# Mutating a nanobody against CutA1

The target is CutA1, a divalent ion tolerance protein from Actinomycetes: MCQVSDYVQVSTAAPSRDVAVELAQQAVGRRLAAGAQIVGPVTSVFWHLGEQGVGEEWQVLLYTTLARYPDLEACLHQAHPWTSPQVTAVPVVKGATGYLNWVSRTVDDA

The starting nanobody is: EVQLVESGGGVVQPGGSLRLSCVASRIISEDSSMAWYRQTPGNQRDWLATINGDLNRYYADSVKGRFTVSRDNAKNTVYLQMNSLRPEDTALYYCRDGLYDYWGQGTLVTVSS

Folding the sequences together gives this model.
Amino acid sequence: MCQVSDYVQVSTAAPSRDVAVELAQQAVGRRLAAGAQIVGPVTSVFWHLGEQGVGEEWQVLLYTTLARYPDLEACLHQAHPWTSPQVTAVPVVKGATGYLNWVSRTVDDA
Amino acid sequence: EVQLVESGGGVVQPGGSLRLSCVASRIISEDSSMAWYRQTPGNQRDWLATINGDLNRYYADSVKGRFTVSRDNAKNTVYLQMNSLRPEDTALYYCRDGLYDYWGQGTLVTVSS
């Protein structure tokens, strides 16, 4: 069974809680995501310019449709203070029908 | 403000092909995702395809393999190549700038035997 989900959970990382809140408010306010949750601080371990680093970040979790994901990605890139921020999506394999319908109505407002 | 104008619609037999164009009145932002939707009477617009600023392409399952979206930034134009058309593809086709939420007026495609 190979079906592409109509819904995605999107995550992006932010350097501070205030930036995470701003990103979430932009995305939800423009109806590019139906809702967002901020998780943090989290410890981030990464490579930068050939050196391994450790820092604090805030994860922003956003829910939207596959149809709106490219628009959400563009919004996050435009608003994000980093040049190449994490913006990734994973498919929602299953979800409660009422919740998923609400996501659709919220972001597919044509 | 940006105006989007679709063209290329018409009448075609099942199995035929059409290429739609969407011309923007100003340079399309490099960040903008440009999308195609269609609408039948009494229904909401259905998303079909999107091409983002990095030229990644996304398709609804209903059109995958038959439709191809592309963009030519030098011409401020987005295209939808539609192959293997079916009667259920009959609709008014719209172009959208999804980042700034601009819509065109639509171009009619009729697929009839």
């Amino acid at each position: 069974m190979c079906q592409v989900s109509d819904y995605v959970q999107v995550s992006t990382a932010a350097p501070s809680r205030d930036v995470a809140v701003e990103l979430a408010q932009q995305a939800v306010g423009r109806r590019l995501a139906a809702g967002a949750q901020i998780v943090g601080p989290v410890t981030s371990v990464f490579w930068h310019l050939g050196e391994q680093g450790v820092g604090e970040e805030w994860q922003v979790l956003l829910y939207t449709t596959l149809a709106r994901y490219p628009d959400l990605e563009a919004c996050l890139h435009q608003a994000h203070p980093w040049t190449s921020p994490q913006v990734t999506a994973v498919p929602v394999v299953k979800g409660a029908t009422g919740y998923l319908n609400w996501v659709s109505r919220t972001v597919d407002d044509a | 403000e940006v105006q989007l104008v679709e063209s290329g619609g018409g009448v075609v037999q099942p199995g035929g092909s059409l290429r739609l164009s969407c011309v923007a009145s100003r340079i399309i932002s490099e960040d903008s995702s440009m999308a195609w939707y269609r609408q039948t009477p009494g229904n909401q617009r259905d998303w079909l395809a999107t091409i983002n600023g990095d030229l990644n392409r996304y398709y609804a399952d209903s059109v995958k393999g038959r439709f191809t979206v592309s963009r030519d930034n030098a011409k401020n134009t987005v295209y939808l190549q539609m192959n293997s058309l079916r009667p259920e593809d009959t609709a008014l086709y719209y172009c959208r700038d999804g980042l700034y939420d601009y819509w065109g007026q639509g171009t009619l495609v009729t697929v009839s035997s």

The site is mostly helical, spanning target Leu66 to Gln78, with Arg30 and the chain's end around Ala110 alongside. The binder meets it with all three CDR loops and some framework. Every structure and change in binding here comes from computation, not experiment.

Numbering is sequential along each chain. Mutated residues are the binder's, and the residues they touch are the target's. Each design is compared with the parent sequence, the best so far.

## Ser33Ile and Tyr100Asn

Q: In CDR1, Ser33 packs against target Pro70 and Asp71 and hydrogen-bonds to Pro70's backbone. In CDR3, Tyr100 hydrogen-bonds to Gln78. Is predicted binding increased, decreased or unchanged by Ser33Ile with Tyr100Asn?

A: Greatly decreased, with no reliable pose. Isoleucine lacks serine's hydroxyl, which may matter, but either mutation could be responsible.

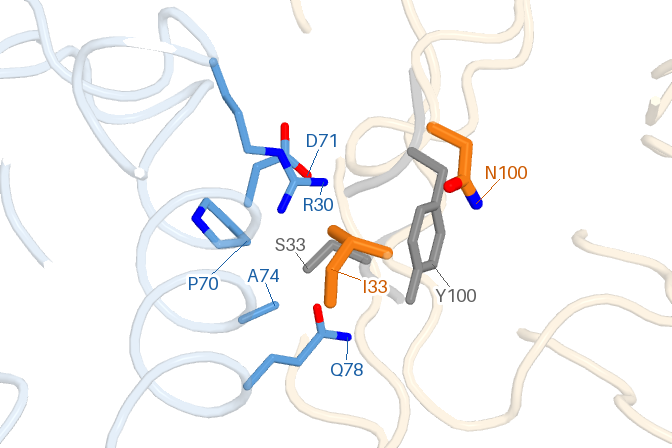
Ser33Ile and Tyr100Asn near target Pro70, Asp71 and Gln78, with old side chains gray, new ones orange and target residues blue. Each close-up shows one of several predicted models, with close polar atoms joined by dashes; the discussion ignores those that don't recur across predictions.

## Tyr58Phe and Asp101Asn

Q: Tyr58 in CDR2 rests on target Tyr69 and Pro70, while Asp101 in CDR3 has no steady partner. Should I expect Tyr58Phe with Asp101Asn to leave binding intact, or change it?

A: Expect a large change for the better. Phe58 keeps the same packing. Asn101 hydrogen-bonds to Arg68 and the Arg30 backbone, and packs against Ala110. Binder Arg96 gains contacts with Arg68 and the Asp108 backbone, and binder Asp54 no longer sits near the like-charged Glu73, though a little packing is lost elsewhere. An amide can donate hydrogen bonds as well as accept them, which may explain Asn101's fit, although its effect is not isolated. This becomes the parent sequence.

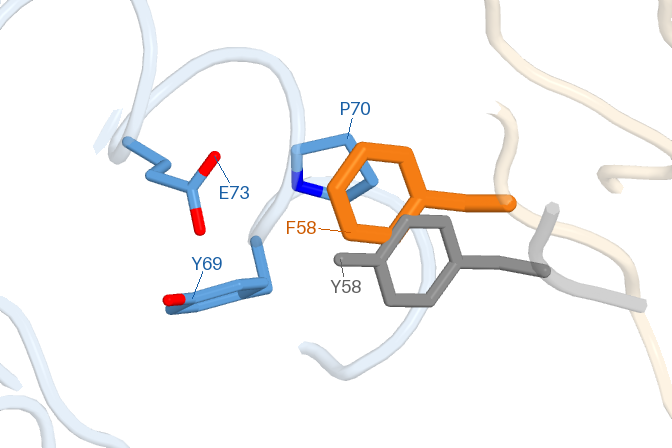
Tyr58Phe beside target Tyr69, Pro70 and Glu73.

## Gly98Arg and Tyr100Leu

Q: In CDR3, Gly98's backbone hydrogen-bonds to target Arg68, and Tyr100 now only grazes Arg30 and Gln78. Following Gly98Arg and Tyr100Leu, how does modelled binding compare with the parent's?

A: It is far worse, and the binder cannot be placed with confidence. Arginine may crowd a spot suited to glycine while bringing positive charge toward Arg68.

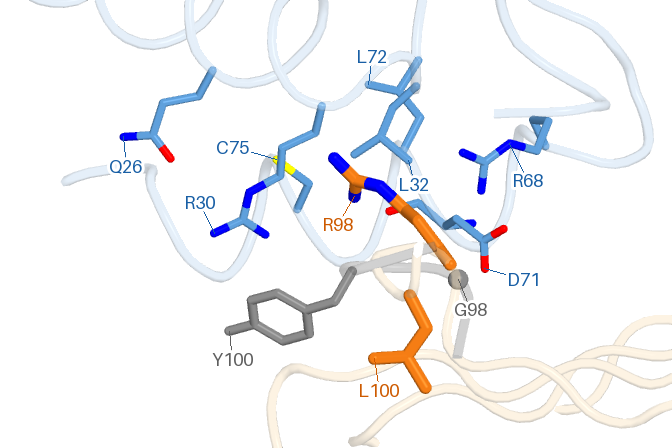
Gly98Arg and Tyr100Leu, laid onto the parent's pose near target Arg30, Arg68 and Asp71.

## Asn52Leu, Asn56Val and Leu99Phe

Q: In CDR2, Asn52 hydrogen-bonds to target Glu73 and Asn56 brushes it. Leu99 in CDR3 lies against Ala74 and Cys75. True or false: Asn52Leu, Asn56Val and Leu99Phe would cost predicted binding.

A: True, much is lost. Leu52 packs against Pro70 and Ala74, while Val56 has no steady contact. Phe99 covers Ala74, Cys75 and Gln78, its backbone bonding to Arg30. The added packing perhaps fails to repay the lost Glu73 bond.

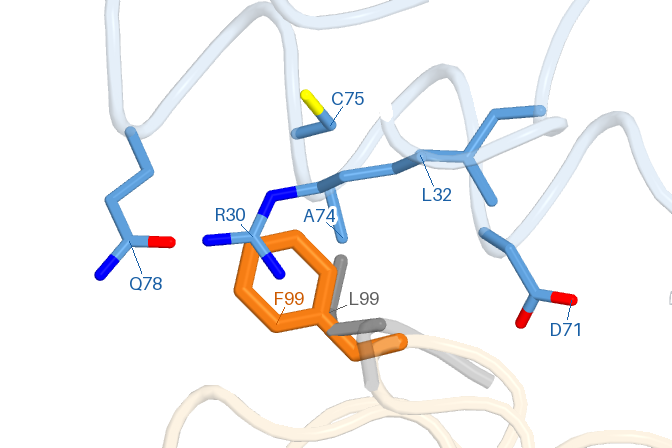
Leu99Phe beside target Arg30, Ala74, Cys75 and Gln78.

## Phe58Ser and Arg96Tyr

Q: Phe58 covers target Tyr69 and Pro70. Arg96 in CDR3 lies against Arg68 despite their like charges, and hydrogen-bonds to the Asp108 and Ala110 backbones. Is predicted binding increased, decreased or unchanged by Phe58Ser with Arg96Tyr?

A: Sharply decreased, leaving no dependable pose. Removing both the ring over Pro70 and arginine's several hydrogen-bond donors probably outweighs any relief from repulsion.

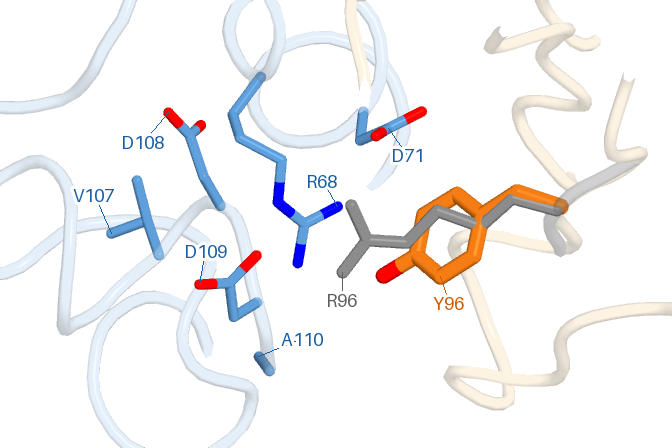
Arg96Tyr, laid onto the parent's pose near target Arg68, Asp108 and Ala110.

## Thr50Asn and Asn101Tyr

Q: Thr50 in CDR2 touches target Pro70, and Asn101 links Arg30, Arg68 and Ala110. Should I expect Thr50Asn with Asn101Tyr to leave binding intact, or change it?

A: Expect it to become much worse, with the pose uncertain. Tyrosine probably cannot reproduce the small amide's bonds, and asparagine may suit the nonpolar proline ring less well.

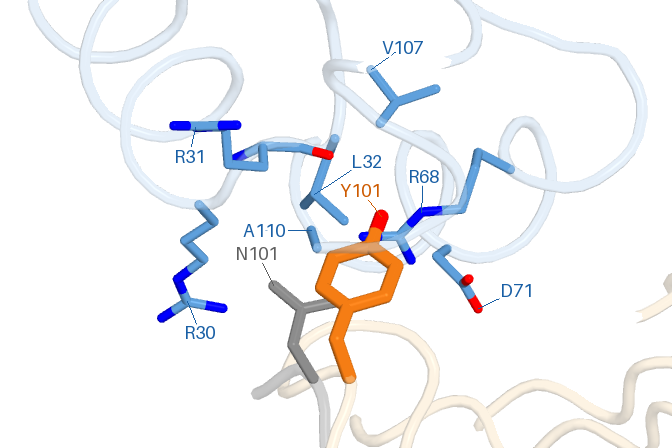
Asn101Tyr, laid onto the parent's pose near target Arg30, Arg68 and Ala110.

## Arg96Lys, Gly98Asn and Tyr100Asp

Q: Arg96 holds the target's chain end, Gly98 bonds to Arg68, and Tyr100 skims Arg30 and Gln78. Following Arg96Lys, Gly98Asn and Tyr100Asp, how does modelled binding compare with the parent's?

A: It is much weaker, and no clear pose emerges. Lysine keeps the charge but lacks arginine's flat, branched tip, one of several possible causes.

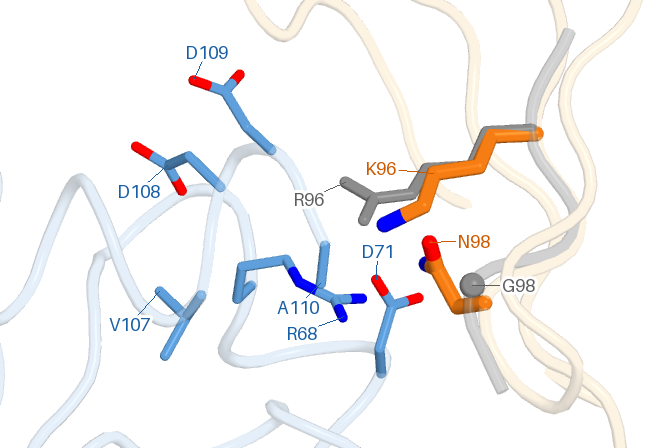
Arg96Lys and Gly98Asn, laid onto the parent's pose near target Arg68, Asp71 and Asp108.

## Ser32Trp, Asn56Thr and Arg96Trp

Q: Ser32 in CDR1 has no steady contact, Asn56 brushes target Glu73, and Arg96 bonds to Asp108 and Ala110. True or false: Ser32Trp, Asn56Thr and Arg96Trp would cost predicted binding.

A: True, and heavily, with no trustworthy pose. Arg96 has the most contacts to lose, making its replacement the likeliest cause.

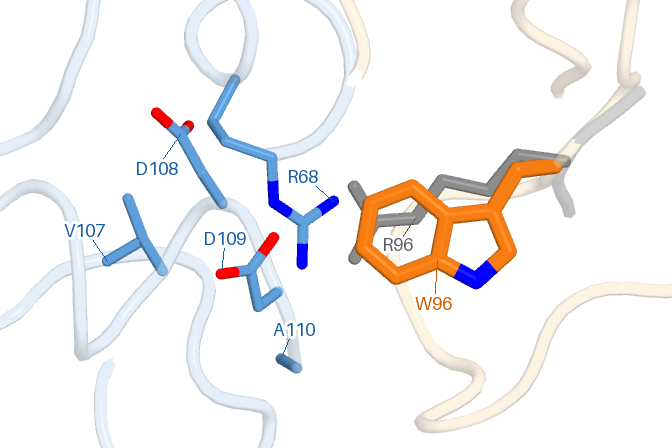
Arg96Trp, laid onto the parent's pose near target Arg68, Asp108 and Ala110.

## Arg96Lys and Leu99Glu

Q: Arg96 spans target Arg68 and the chain end, while Leu99 meets Ala74 and Cys75. Is predicted binding increased, decreased or unchanged by Arg96Lys with Leu99Glu?

A: Greatly decreased, and the placement is unresolved. Besides lysine's possible shortcomings, glutamate would put negative charge on a nonpolar patch near Asp71.

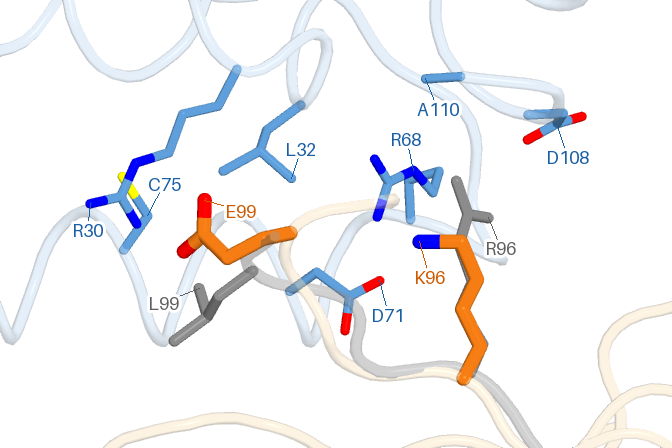
Arg96Lys and Leu99Glu, laid onto the parent's pose near target Arg68, Asp71 and Cys75.

## Ser33Thr and Gly98Asp

Q: Ser33 now touches and hydrogen-bonds to target Asp71, and Gly98 bonds to Arg68. Should I expect Ser33Thr with Gly98Asp to leave binding intact, or change it?

A: Expect a steep decline, without a convincing pose. Threonine retains the hydroxyl, so suspicion falls on aspartate, which adds bulk and negative charge near Asp71.

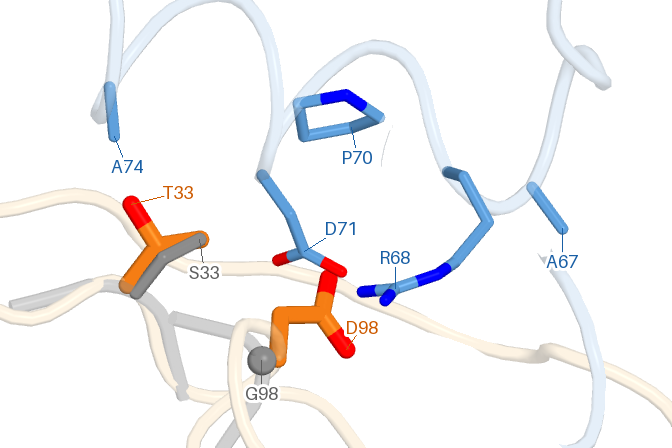
Ser33Thr and Gly98Asp, laid onto the parent's pose near target Arg68, Pro70 and Asp71.

## Thr50Asp, Arg96Trp and Tyr100Ala

Q: Thr50 meets target Pro70, Arg96 bonds to the chain end, and Tyr100 grazes Arg30 and Gln78. Following Thr50Asp, Arg96Trp and Tyr100Ala, how does modelled binding compare with the parent's?

A: It is far worse, with no reliable pose. Charge against proline and the loss of arginine's bonds are both plausible penalties.

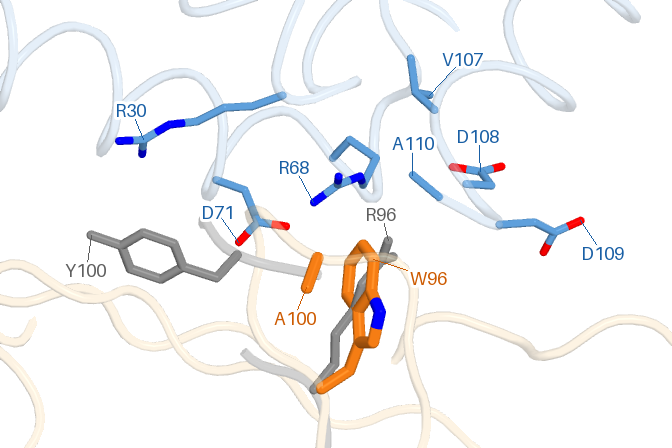
Arg96Trp and Tyr100Ala, laid onto the parent's pose near target Arg30, Arg68 and Asp108.

## Ser32Arg, Leu99Ile and Asn101Ser

Q: Ser32 lacks a steady partner, Leu99 touches target Ala74 and Cys75, and Asn101 bonds to Arg30 and Arg68. True or false: Ser32Arg, Leu99Ile and Asn101Ser would cost predicted binding.

A: True, the loss is large and the pose unsettled. Serine may be too short to bridge Asn101's partners, though the other mutations could contribute.

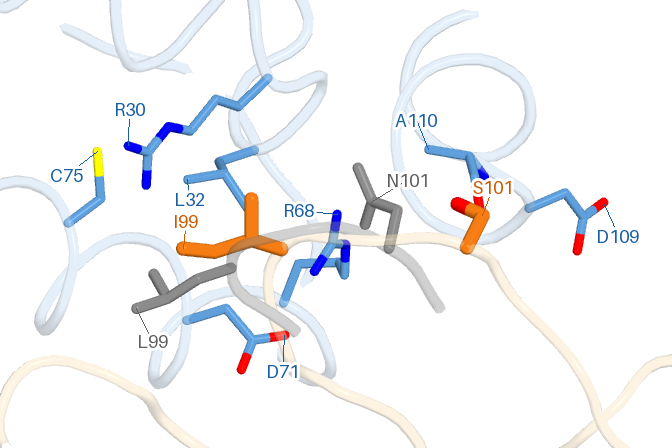
Leu99Ile and Asn101Ser, laid onto the parent's pose near target Arg30, Arg68 and Cys75.

## Ser33Thr, Leu99Val and Tyr100Asn

Q: Ser33 bonds to target Asp71, Leu99 lies against Ala74 and Cys75, and Tyr100 skims Arg30 and Gln78. Is predicted binding increased, decreased or unchanged by Ser33Thr, Leu99Val and Tyr100Asn?

A: Increased. Thr33 keeps the bond and packing with Asp71, Val99 packs against Asp71 too, and Asn100 has no steady contact. Compact, branched side chains may fit this helix more snugly, but no one mutation can take the credit. Since Ser33Thr and Tyr100Asn are tolerated here, their earlier partners, Gly98Asp and Ser33Ile, look more suspect. This is the new parent sequence.

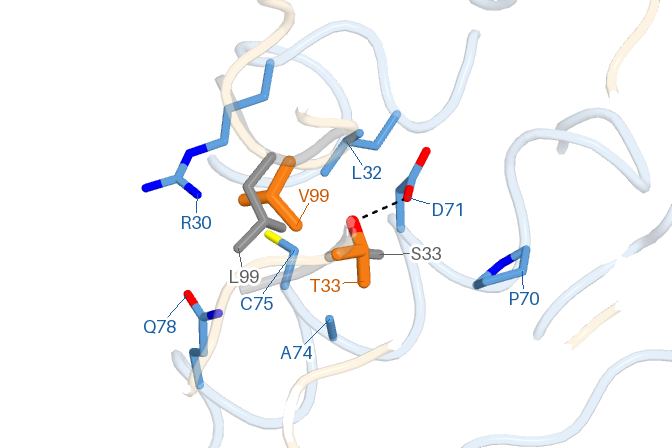
Leu99Val and Ser33Thr beside target Pro70, Asp71, Ala74 and Cys75.

## Val99Leu and Asn101Asp

Q: Val99 rests on target Asp71, and Asn101 links Arg30, Arg68 and Ala110. Should I expect Val99Leu with Asn101Asp to leave binding intact, or change it?

A: Expect a change for the worse. Leu99 reaches Cys75 and bonds through its backbone to Arg30, but Asp101 has no steady contact. Binder Arg96 and Trp103 lose their bonds to the Asp108 and Ala110 backbones, respectively. This suggests that the amide at 101 helps organize its neighbours, although both positions change together.

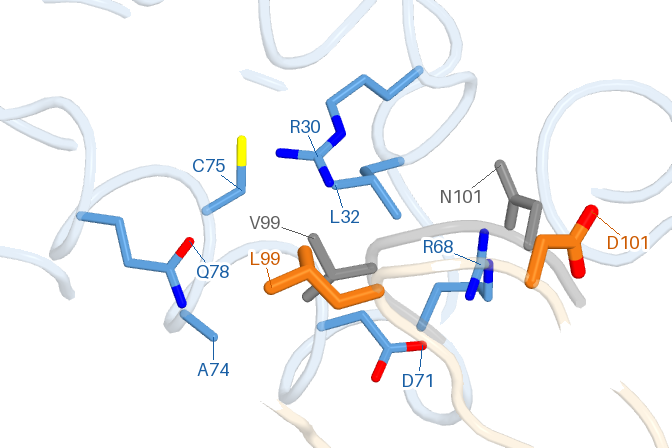
Val99Leu and Asn101Asp near target Arg30, Arg68, Asp71 and Cys75.

## Thr33Ser and Gly98Tyr

Q: Thr33 bonds to target Asp71, and Gly98 to Arg68. Following Thr33Ser and Gly98Tyr, how does modelled binding compare with the parent's?

A: It is much weaker, with no credible placement. Serine serves at 33 in earlier parents, so a ring crowding position 98 is the likelier cause.

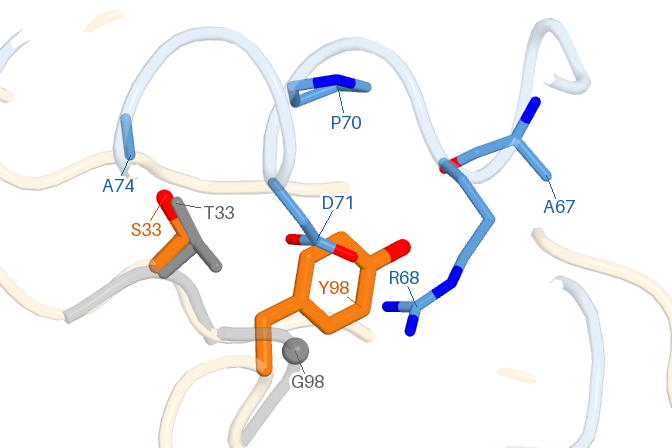
Thr33Ser and Gly98Tyr, laid onto the parent's pose near target Arg68, Pro70 and Asp71.

## Phe58Leu, Arg96Trp and Asn101Phe

Q: Phe58 covers target Pro70, while Arg96 and Asn101 both engage Arg68 and Ala110. True or false: Phe58Leu, Arg96Trp and Asn101Phe would cost predicted binding.

A: True, severely, and the pose is uncertain. Two bulky aromatics probably dismantle the hydrogen-bond network around the target's chain end.

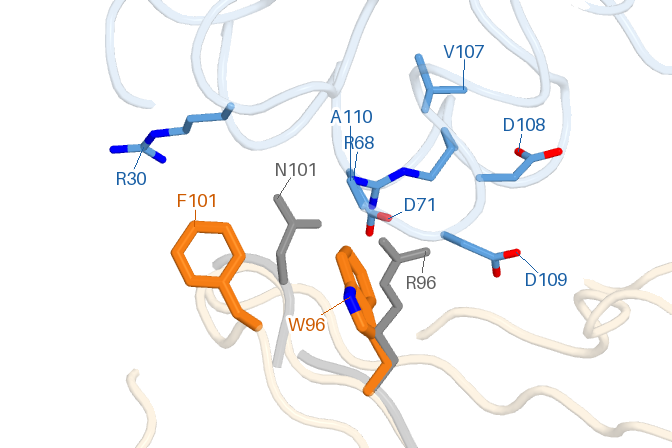
Arg96Trp and Asn101Phe, laid onto the parent's pose near target Arg30, Arg68 and Ala110.

## Phe58Tyr and Val99Tyr

Q: Phe58 touches target Pro70, and Val99 touches Asp71. Is predicted binding increased, decreased or unchanged by Phe58Tyr with Val99Tyr?

A: Greatly decreased. Tyr58 keeps Pro70 and adds a hydrogen bond to Glu73. Tyr99 leaves Asp71 for Arg30 and Cys75, with a backbone bond to Arg30. These contacts do not explain the drop, though it echoes the design carrying Phe99.

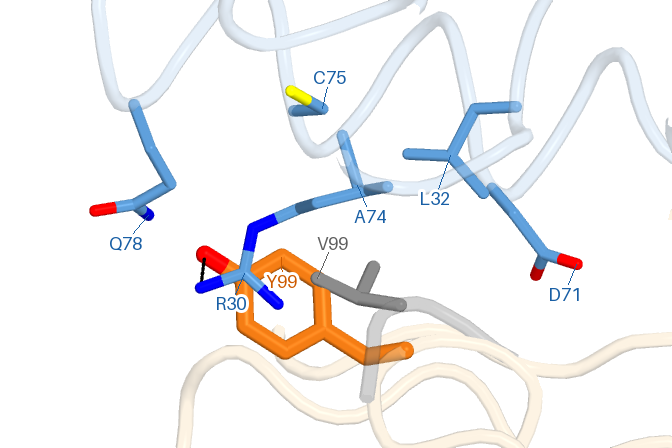
Val99Tyr beside target Arg30, Asp71 and Cys75.

## Ser32Glu and Gly98Asp

Q: Ser32 now brushes target Gln78, and Gly98 bonds to Arg68. Should I expect Ser32Glu with Gly98Asp to leave binding intact, or change it?

A: Expect a large loss, with no dependable pose. Aspartate might seem a good match for Arg68, but there may be no room for it.

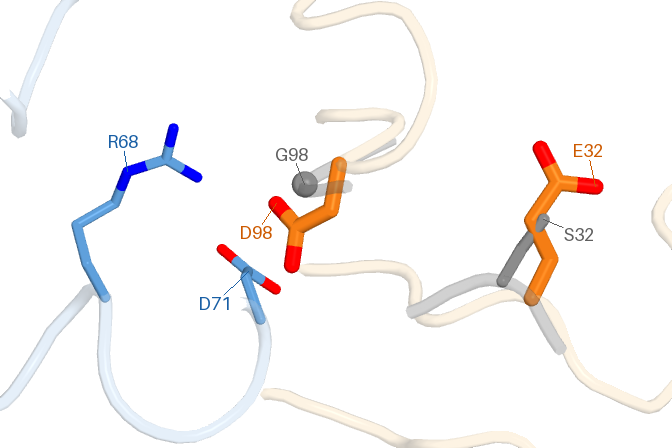
Gly98Asp and Ser32Glu, laid onto the parent's pose near target Arg68 and Asp71.

## Asn52His and Gly98Met

Q: Asn52 now only grazes target Glu73, while Gly98 keeps its Arg68 bond. Following Asn52His and Gly98Met, how does modelled binding compare with the parent's?

A: It is far worse, and the binder finds no clear position. Charged, polar and nonpolar replacements at 98 all accompany losses, suggesting a need for glycine's size or flexibility.

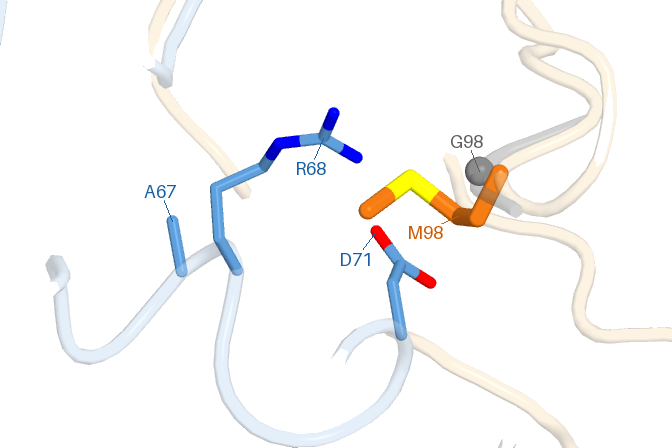
Gly98Met, laid onto the parent's pose near target Ala67, Arg68 and Asp71.

## What this target wants

The best design carries Ser33Thr, Tyr58Phe, Leu99Val, Tyr100Asn and Asp101Asn. It has a confidently modelled interface and is predicted to bind far better than the start.

Its sequence is: EVQLVESGGGVVQPGGSLRLSCVASRIISEDSTMAWYRQTPGNQRDWLATINGDLNRFYADSVKGRFTVSRDNAKNTVYLQMNSLRPEDTALYYCRDGVNNYWGQGTLVTVSS

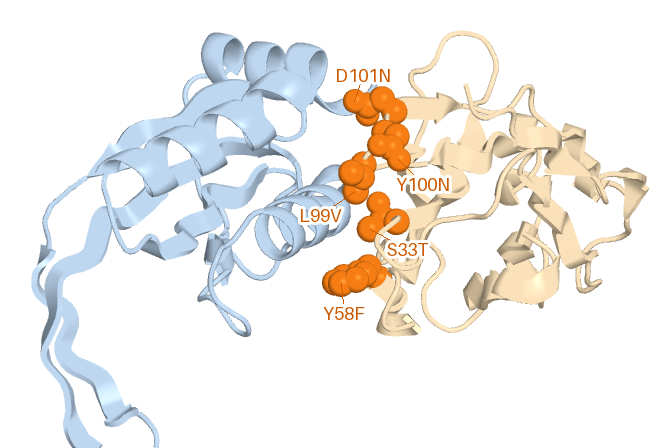
The final complex, with the target pale blue, the binder pale orange and side chains that differ from the start as orange spheres.

The predictions favor a precise polar fit around target Arg68 and the chain end. Binder Arg96 bonds to the Asp108 and Ala110 backbones, Gly98 brings its backbone to Arg68, and the neutral amide of Asn101 bridges Arg68 and the Arg30 backbone. Framework Trp103 adds a bond to Ala110.

Along the target helix, they favor a small hydroxyl-bearing residue at binder position 33 and a compact nonpolar one at 99, both against Asp71. Thr50 and Phe58 cover Pro70, Trp47 meets Ala67, and Asp31 reaches Gln78. Position 100 needs no steady contact.

The predictions disfavor any tested side chain at 98, replacement of Arg96 even by lysine, loss of the amide at 101, and aromatic rings at 99. Because every design combines mutations, these preferences are inferred from recurring patterns.